# Fitting a minibinder to the thioesterase PaaI

A phenylalanine on a helix was the only aromatic residue at this site on PaaI, the bacterial hydroxyphenylacetyl-CoA thioesterase. Around it lay alanines, a strand isoleucine and side chains of both charges.

Target sequence: MPELARKVAAAMFERDVAAQHLGVEIKAVGVGTATLTMTVAPHMLNGHASCHGGFIFALADTAFAYACNSRNDATVAAGCNIEYLAPGRQGDLLTATATETARAGRQGVYDILVTNQDGVAIATFRGRSASLRKPVIED

Starting minibinder, 84 residues: GLSEKEIERQMKEAEKDLKEIEKNPDDVLLAVRNGARLIRLYPNAKKDPEKQEEVKRQMRRLVKVPNDNPAFKAARRRLREILR

Predicted starting complex, target first:
């Protein structure tokens, strides 16, 4: 239910000091899905004056986290890959869109696309998740 | 910090969300999101007294929204500490 996904996201985000510090915002959540944004701030720039890959990773990984926990099954990252496709620039509004592509037993696979405000693909991220077999919230 | 243009954009989004929260107090995710936005904006507006007071005004409005959800209550507590 999208309603449950929103309750889980609210509970997680309220405690998510890392995401809040980065200025990450949850735009949408659904069953196995999440859309998050982050504005590239000046302190996120690397030595080439583009958004440091670590911050792009943090955005994508956060979208992965909200997608894989959306069913109220507490779930952690078990592995991932990221491919950097284009630079993020200061002031860009980056959007990470997470989609569940597979579930098998306690494992899930999620694909995240990071785009900028012009729809340019900035990065792709694939995460493998592992269920902790307990709820995130009491529903 | 955030640029002045980005601060203004986020303050406008905060006002839009706050109006929606006041109409639909049951939307806990929107409230928690907007609370976190206001907390982040507050130190970024430090050098502009008008912007800083507007952020505080929005914080005060959000604190008054009735909702007993634990995540919303926690968000209100954090806002109240800043407003002291």
């Amino acid at each position: 239910m999208p309603e449950l996904a929103r309750k889980v996201a609210a509970a997680m985000f309220e405690r998510d000091v890392a995401a809040q510090h980065l200025g990450v915002e949850i735009k949408a959540v659904g069953v196995g899905t999440a859309t998050l944004t982050m504005t590239v701030a000046p302190h996120m720039l690397n030595g080439h004056a583009s958004c440091h890959g670590g911050f792009i990773f943090a955005l994508a990984d956060t979208a992965f986290a909200y997608a894989c926990n959306s069913r109220n099954d507490a779930t952690v990252a078990a592995g991932c890959n990221i491919e950097y496709l284009a630079p993020g620039r200061q002031g860009d509004l980056l959007t990470a869109t997470a989609t569940e592509t597979a579930r098998a037993g306690r494992q899930g696979v999620y694909d995240i696309l990071v785009t900028n405000q012009d729809g340019v693909a900035i990065a792709t991220f694939r995460g493998r998740s592992a269920s902790l077999r307990k709820p995130v919230i009491e529903d | 910090g955030l640029s002045e243009k980005e601060i203004e954009r986020q303050m406008k989004e905060a006002e839009k969300d706050l109006k929606e929260i006041e109409k639909n107090p049951d939307d806990v995710l929107l409230a928690v999101r907007n609370g976190a936005r206001l907390i982040r904006l507050y130190p970024n507006a430090k050098k502009d007294p008008e912007k800083q007071e507007e952020v505080k005004r929005q914080m005060r409005r959000l604190v008054k929204v009735p909702n007993d959800n634990p995540a919303f209550k926690a968000a209100r507590r954090r806002l109240r500490e800043i407003l002291r």

All structures and mutation effects described here were computed, and none was measured in an experiment.

## Round 1

A36P/A45L/A74R ranked better than the starting design and was carried forward. In binder helix 2, proline kept alanine's place against target F13 and Q20, while loop position 45 stayed off the interface. In helix 4, R74 lay against target E14 as alanine had, and binder R78 lost its salt bridge to that glutamate. Binder V32 gained contact with target A10. Snugger nonpolar packing or a positive charge near target E14 may have helped, but neither was tested alone.

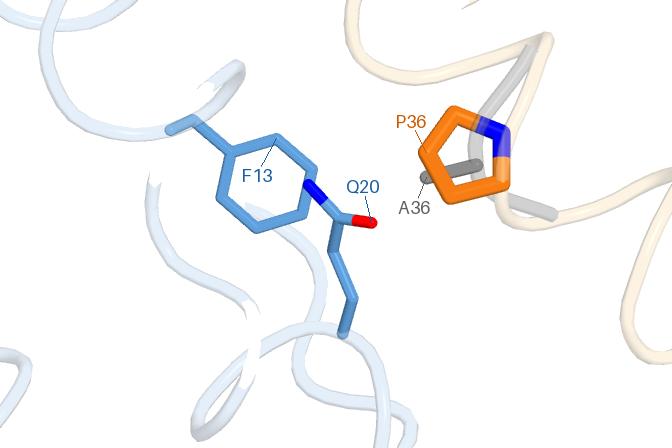
A36P beside target F13 and Q20, with the old side chain in gray, the new one in orange and target residues in blue. The close-ups each come from a single predicted structure, whose polar contacts are dashed; some don't hold up in repeat predictions, and the text doesn't count them.

## Round 2

I21V/A75L outperformed the best design so far in silico and replaced it. Neither position, in helices 1 and 4, held a lasting target contact before or after. Elsewhere, binder R9 gained a salt bridge to target E25 and binder V28 reached target K7, while binder V32 left target F13. The benefit was probably indirect, perhaps through altered packing of the binder's helices.

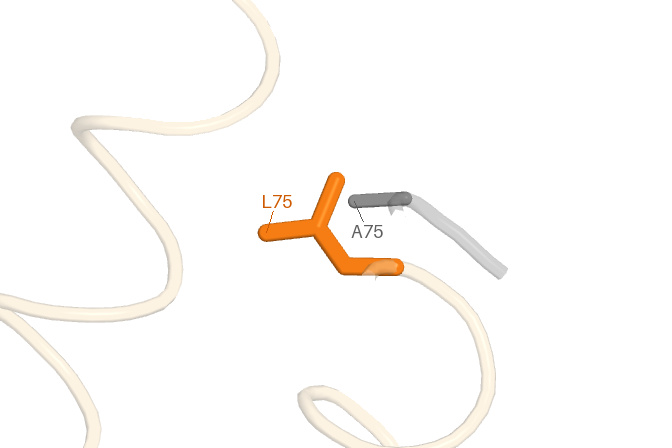
A75L, with no target residue near enough to be drawn.

## Round 3

D27N/V28P/L29V ranked far worse and was dropped. Loop residue D27 had paired with target R6. In helix 2, V28 had covered target K7 and A10, and L29 had nestled among target R6, A9, A10 and I26. The variant could not be placed reliably, possibly because it removed a charge, shortened the leucine and restricted the backbone all at once.

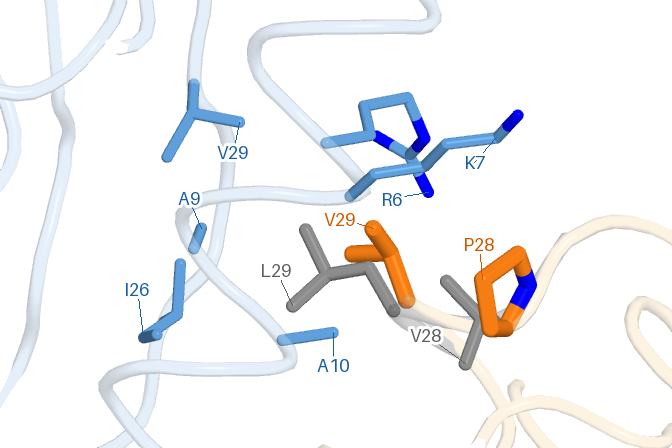
L29V and V28P laid onto the earlier design's pose, near target R6, K7, A9, A10 and I26.

## Round 4

R9M/D27N/R78E gave a much poorer predicted binder. R9 in helix 1 had paired with target E25 and touched target L93, D27 had paired with target R6, and R78 in helix 4 had grazed target E14 and Q20. No dependable pose emerged. Plausibly, the mutations removed useful charge pairs and put an acid near the acidic target E14.

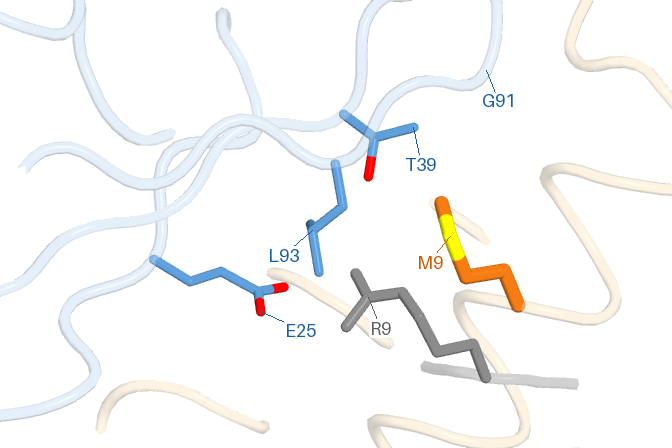
R9M near target E25, T39 and L93.

## Round 5

G1L/R40Q was predicted to impair binding and was not kept. The binder's first residue only brushed target P42 in either form. In helix 2, R40 had rested on target G23, whereas glutamine hydrogen-bonded to the backbone of target Q20. That bond may not have repaid the loss of arginine's reach and charge.

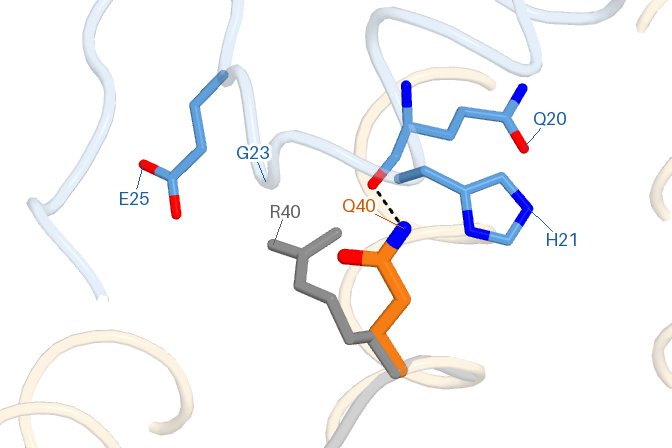
R40Q near target Q20, G23 and E25.

## Round 6

L29V/P66M/A71D underperformed by a wide margin in silico. Valine at 29 still touched target R6 and I26 but no longer reached target A9 and A10. In helix 4, A71 had sat against target E14, which aspartate hardly met, perhaps through repulsion. Loop position 66 stayed clear of the target. Binder E6 and R9 also lost their bonds to target T39 and E25, suggesting a shift across the interface.

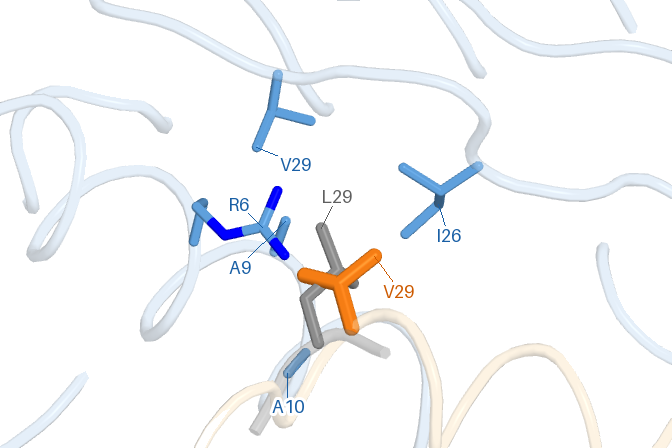
L29V among target R6, A9, A10 and I26.

## Round 7

With E6Q/R74H/R78T, the design ranked far worse. E6 in helix 1 had hydrogen-bonded to target T39. Binder R74 by now formed a salt bridge with target E14, with binder R78 close by. The variant had no trustworthy pose, but removing both arginines would be expected to leave that glutamate without a positive partner.

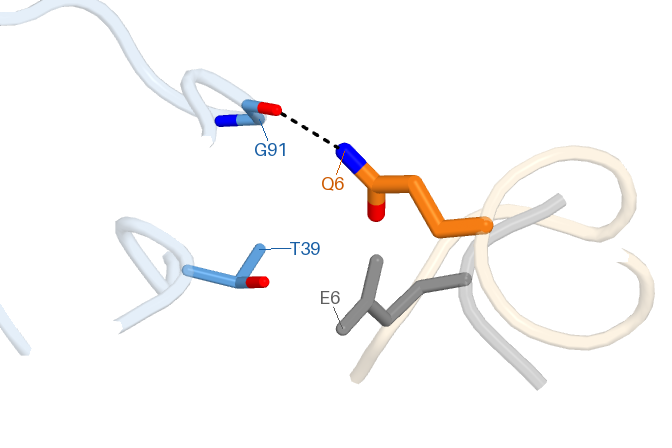
E6Q near target T39 and G91.

## Round 8

L29Y/V32R was predicted to impair binding severely. In helix 2, L29 had occupied the patch around target A9, A10 and I26, and V32 had lain on target A10 and E14. No convincing complex was found. Target alanines let a helix approach closely, which probably left little room for tyrosine and arginine together.

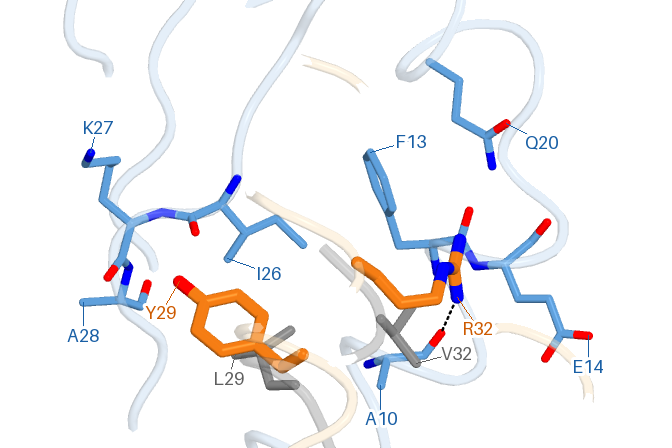
L29Y and V32R near target A10, F13, E14 and I26.

## Round 9

V28A/L29F/A71E ranked worse, so the round 2 design stood. Alanine at 28 gave up valine's contacts with target K7 and A10, while phenylalanine at 29 kept all of leucine's partners. Glutamate at 71 reached target A11 as well as E14, and binder R33 left target F13. Lost packing and neighboring acids could explain the decline without any fault in the phenylalanine.

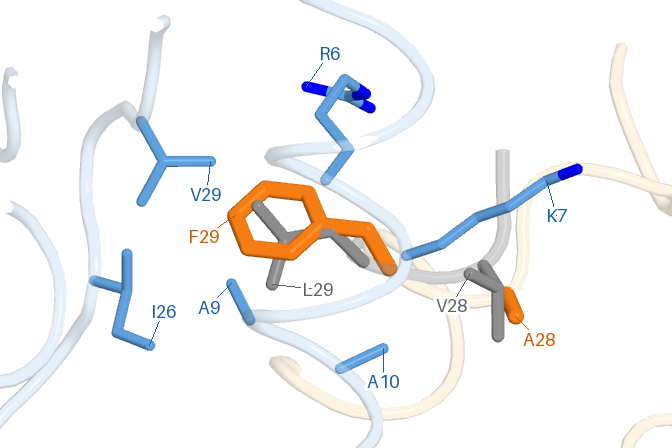
L29F and V28A near target R6, K7, A9, A10 and I26.

## Round 10

K16E/P43K/V63I yielded a better predicted binder, which became the best design so far. These positions, in helices 1, 2 and 3, made no persistent target contact in either form. The only new feature was binder E13 approaching the like-charged target E25, so the contacts did not explain the gain.

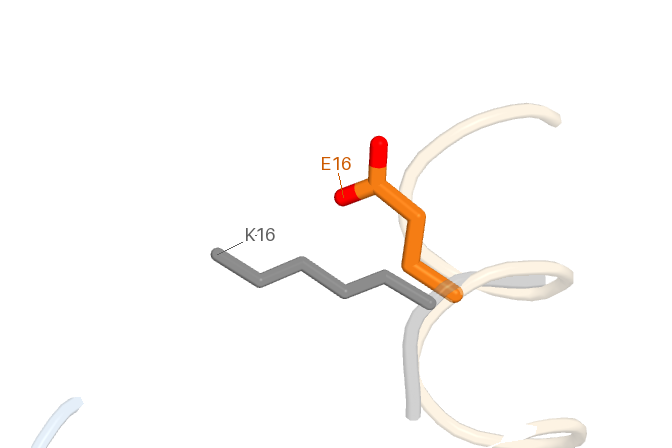
K16E, with no target residue close enough to show.

## Round 11

E6D/R74M/R78K ranked far worse than the round 10 design. The shorter aspartate at 6 lost the hydrogen bond to target T39. Methionine at 74 still lay against target E14 but could not form arginine's salt bridge, and binder R33 lost contact with target F13. Lysine at 78 traded a hydrogen bond with target Q20 for a salt bridge with target E14, apparently too little to compensate.

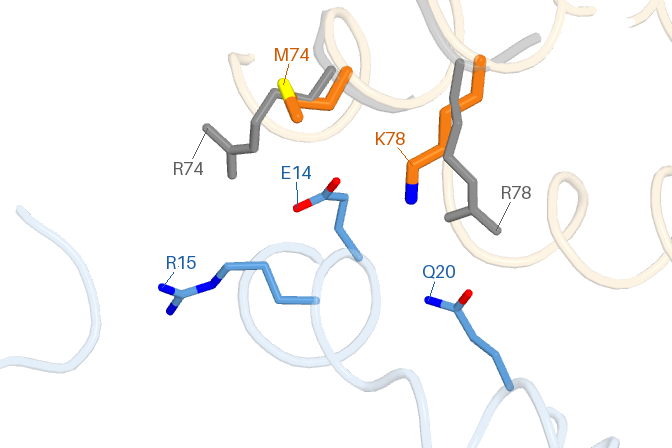
R74M and R78K near target E14, R15 and Q20.

## Round 12

P36Y/R74H underperformed heavily in silico. Tyrosine at 36 kept proline's contacts with target F13 and Q20 and added target E14. Histidine at 74 offered that glutamate a hydrogen bond in place of a salt bridge. Binder E13, V28 and V32 parted from target K27, K7 and A10, respectively, so the bulky tyrosine may have pried the surfaces apart.

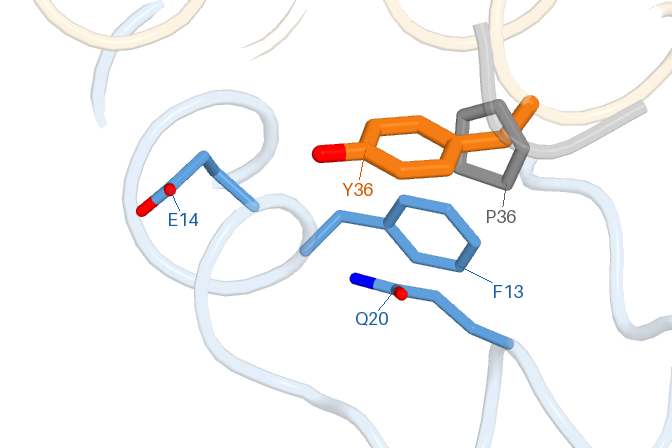
P36Y beside target F13, E14 and Q20.

## Round 13

E13K/P36S/L75Y made a far poorer predicted binder. E13 in helix 1 had paired with target K27, P36 had rested on target F13 and Q20, and L75 had only skimmed target E14. The variant's placement was uncertain. Lysine facing lysine, a polar serine against the aromatic ring and extra bulk in helix 4 were all possible causes.

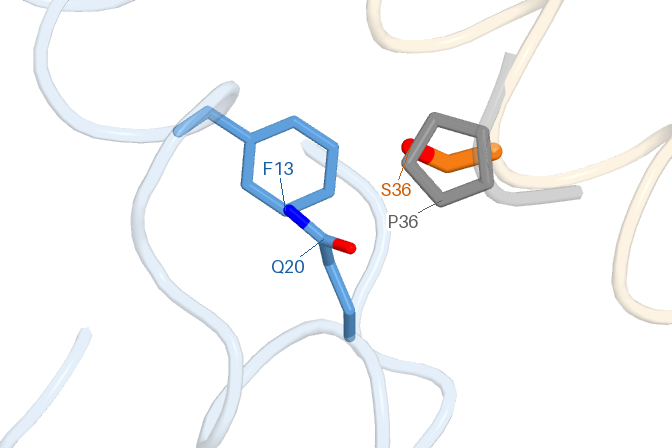
P36S laid onto the earlier design's pose, beside target F13 and Q20.

## Round 14

After E6T/R33I/A71Y, predicted binding fell sharply. R33 in helix 2 had lain against target F13 and hydrogen-bonded to the backbone of target I26 and K27. Isoleucine, whose side chain cannot make such bonds, merely touched target I26. Threonine at 6 met target T39 without the hydrogen bond, and tyrosine at 71 stayed on target E14. Binder V32 regained target F13, but binder V28, L29 and P36 each lost some packing, suggesting that the polar bonds had helped seat the binder.

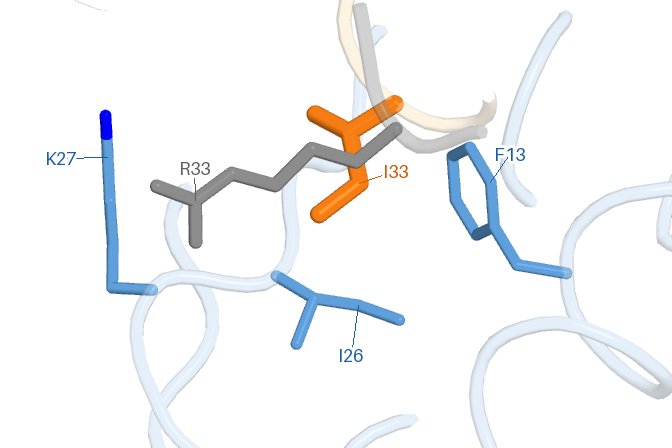
R33I near target F13, I26 and K27.

## Round 15

V28Y/A71R/R74H ranked much worse. Tyrosine at 28 kept target A10, left target K7 and hydrogen-bonded to target E14. Arginine at 71 formed a salt bridge with target E14 but came close to the like-charged target R15, while histidine at 74 fell out of contact. Binder R33 and P36 both came off target F13, which may have outweighed the new polar bonds.

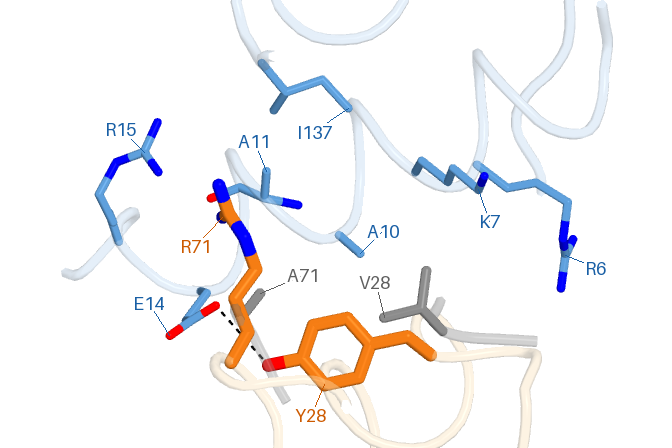
A71R and V28Y near target K7, A10, A11, E14 and R15.

## Round 16

E13V/D27R/R37Y was predicted to impair binding greatly. Binder E13, D27 and helix 2 residue R37 had formed salt bridges with target K27, R6 and E25, respectively. No reliable pose resulted. None of the replacements could preserve its pair, and arginine at 27 would be expected to repel target R6.

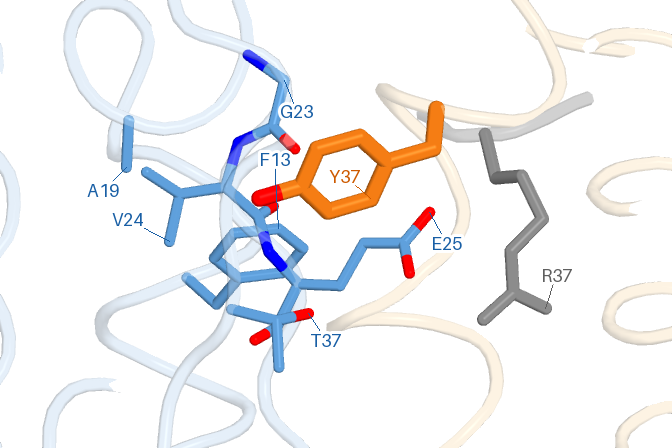
R37Y laid onto the earlier design's pose, near target F13, G23 and E25.

## Round 17

E13V/A71R/R74D underperformed markedly in silico. Binder E13 had paired with target K27, while binder A71 and R74 had both met target E14. The variant could not be positioned with confidence. Aspartate at 74 would face an acid, and arginine at 71 again failed to rescue a design lacking R74.

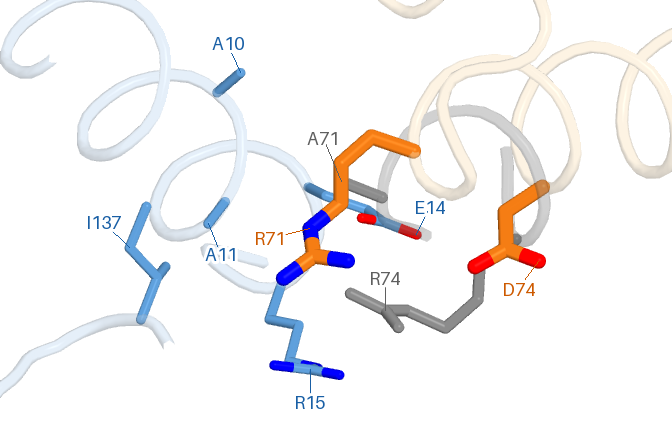
A71R and R74D near target A11, E14 and R15.

## Round 18

G1P/L29I/A71G ranked far worse and was discarded. Position 1 still only grazed target P42. Isoleucine at 29 lost leucine's contact with target A9, and glycine at 71 scarcely reached target E14. Binder V28 slid from target K7 to R6, binder E13 and D27 lost their salt bridges, and binder R33 neared the like-charged target K27. As with valine, branching next to the backbone may have suited position 29 poorly.

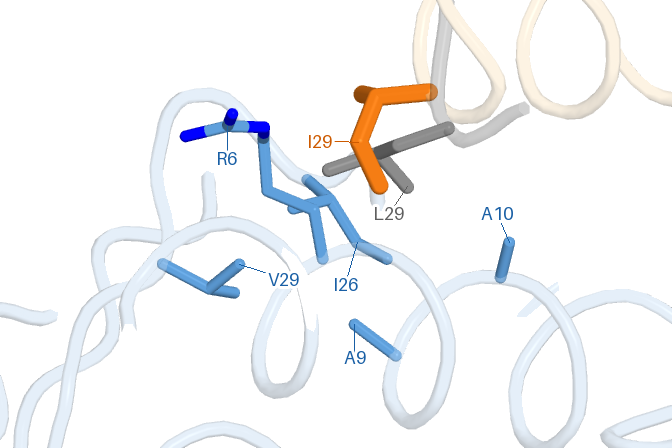
L29I among target R6, A9, A10 and I26.

## The best design

The overall best came from round 10 and carried K16E/I21V/A36P/P43K/A45L/V63I/A74R/A75L. It ranked far better than the start, and its interface was predicted with confidence.

Final sequence: GLSEKEIERQMKEAEEDLKEVEKNPDDVLLAVRNGPRLIRLYKNLKKDPEKQEEVKRQMRRLIKVPNDNPAFKRLRRRLREILR

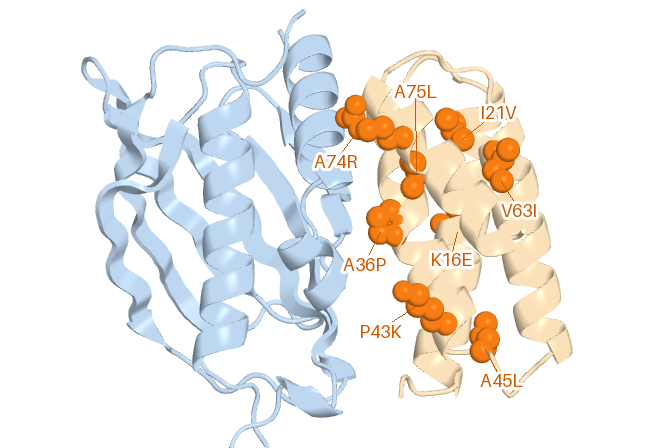
The final complex, with the target in pale blue, the binder in pale orange and side chains that differ from the start as orange spheres.

## What PaaI wants from a binder

Mutations always came in groups, so preferences at single positions remain inferences. At the center, the predictions favored compact nonpolar side chains on binder helix 2: V28, L29 and V32 around target A10, and P36 against target F13 and Q20. Leucine at 29 spanned target A9 and I26, while arginine at 33 both covered target F13 and bonded to the strand backbone.

Around that center they favored complementary charges, with binder E13 facing target K27, binder D27 facing target R6, binder R37 and R40 facing target E25, and binder R74 facing target E14. Binder E6 and R78 added hydrogen bonds to target T39 and Q20, and a small alanine at 71 fitted against target E14.

The predictions argued against removing or reversing those charges, placing valine or isoleucine at 29, and crowding positions 28, 32 or 36 with large side chains. Most retained mutations lay outside the interface, so the favored route was to preserve the contact surface and vary the scaffold behind it.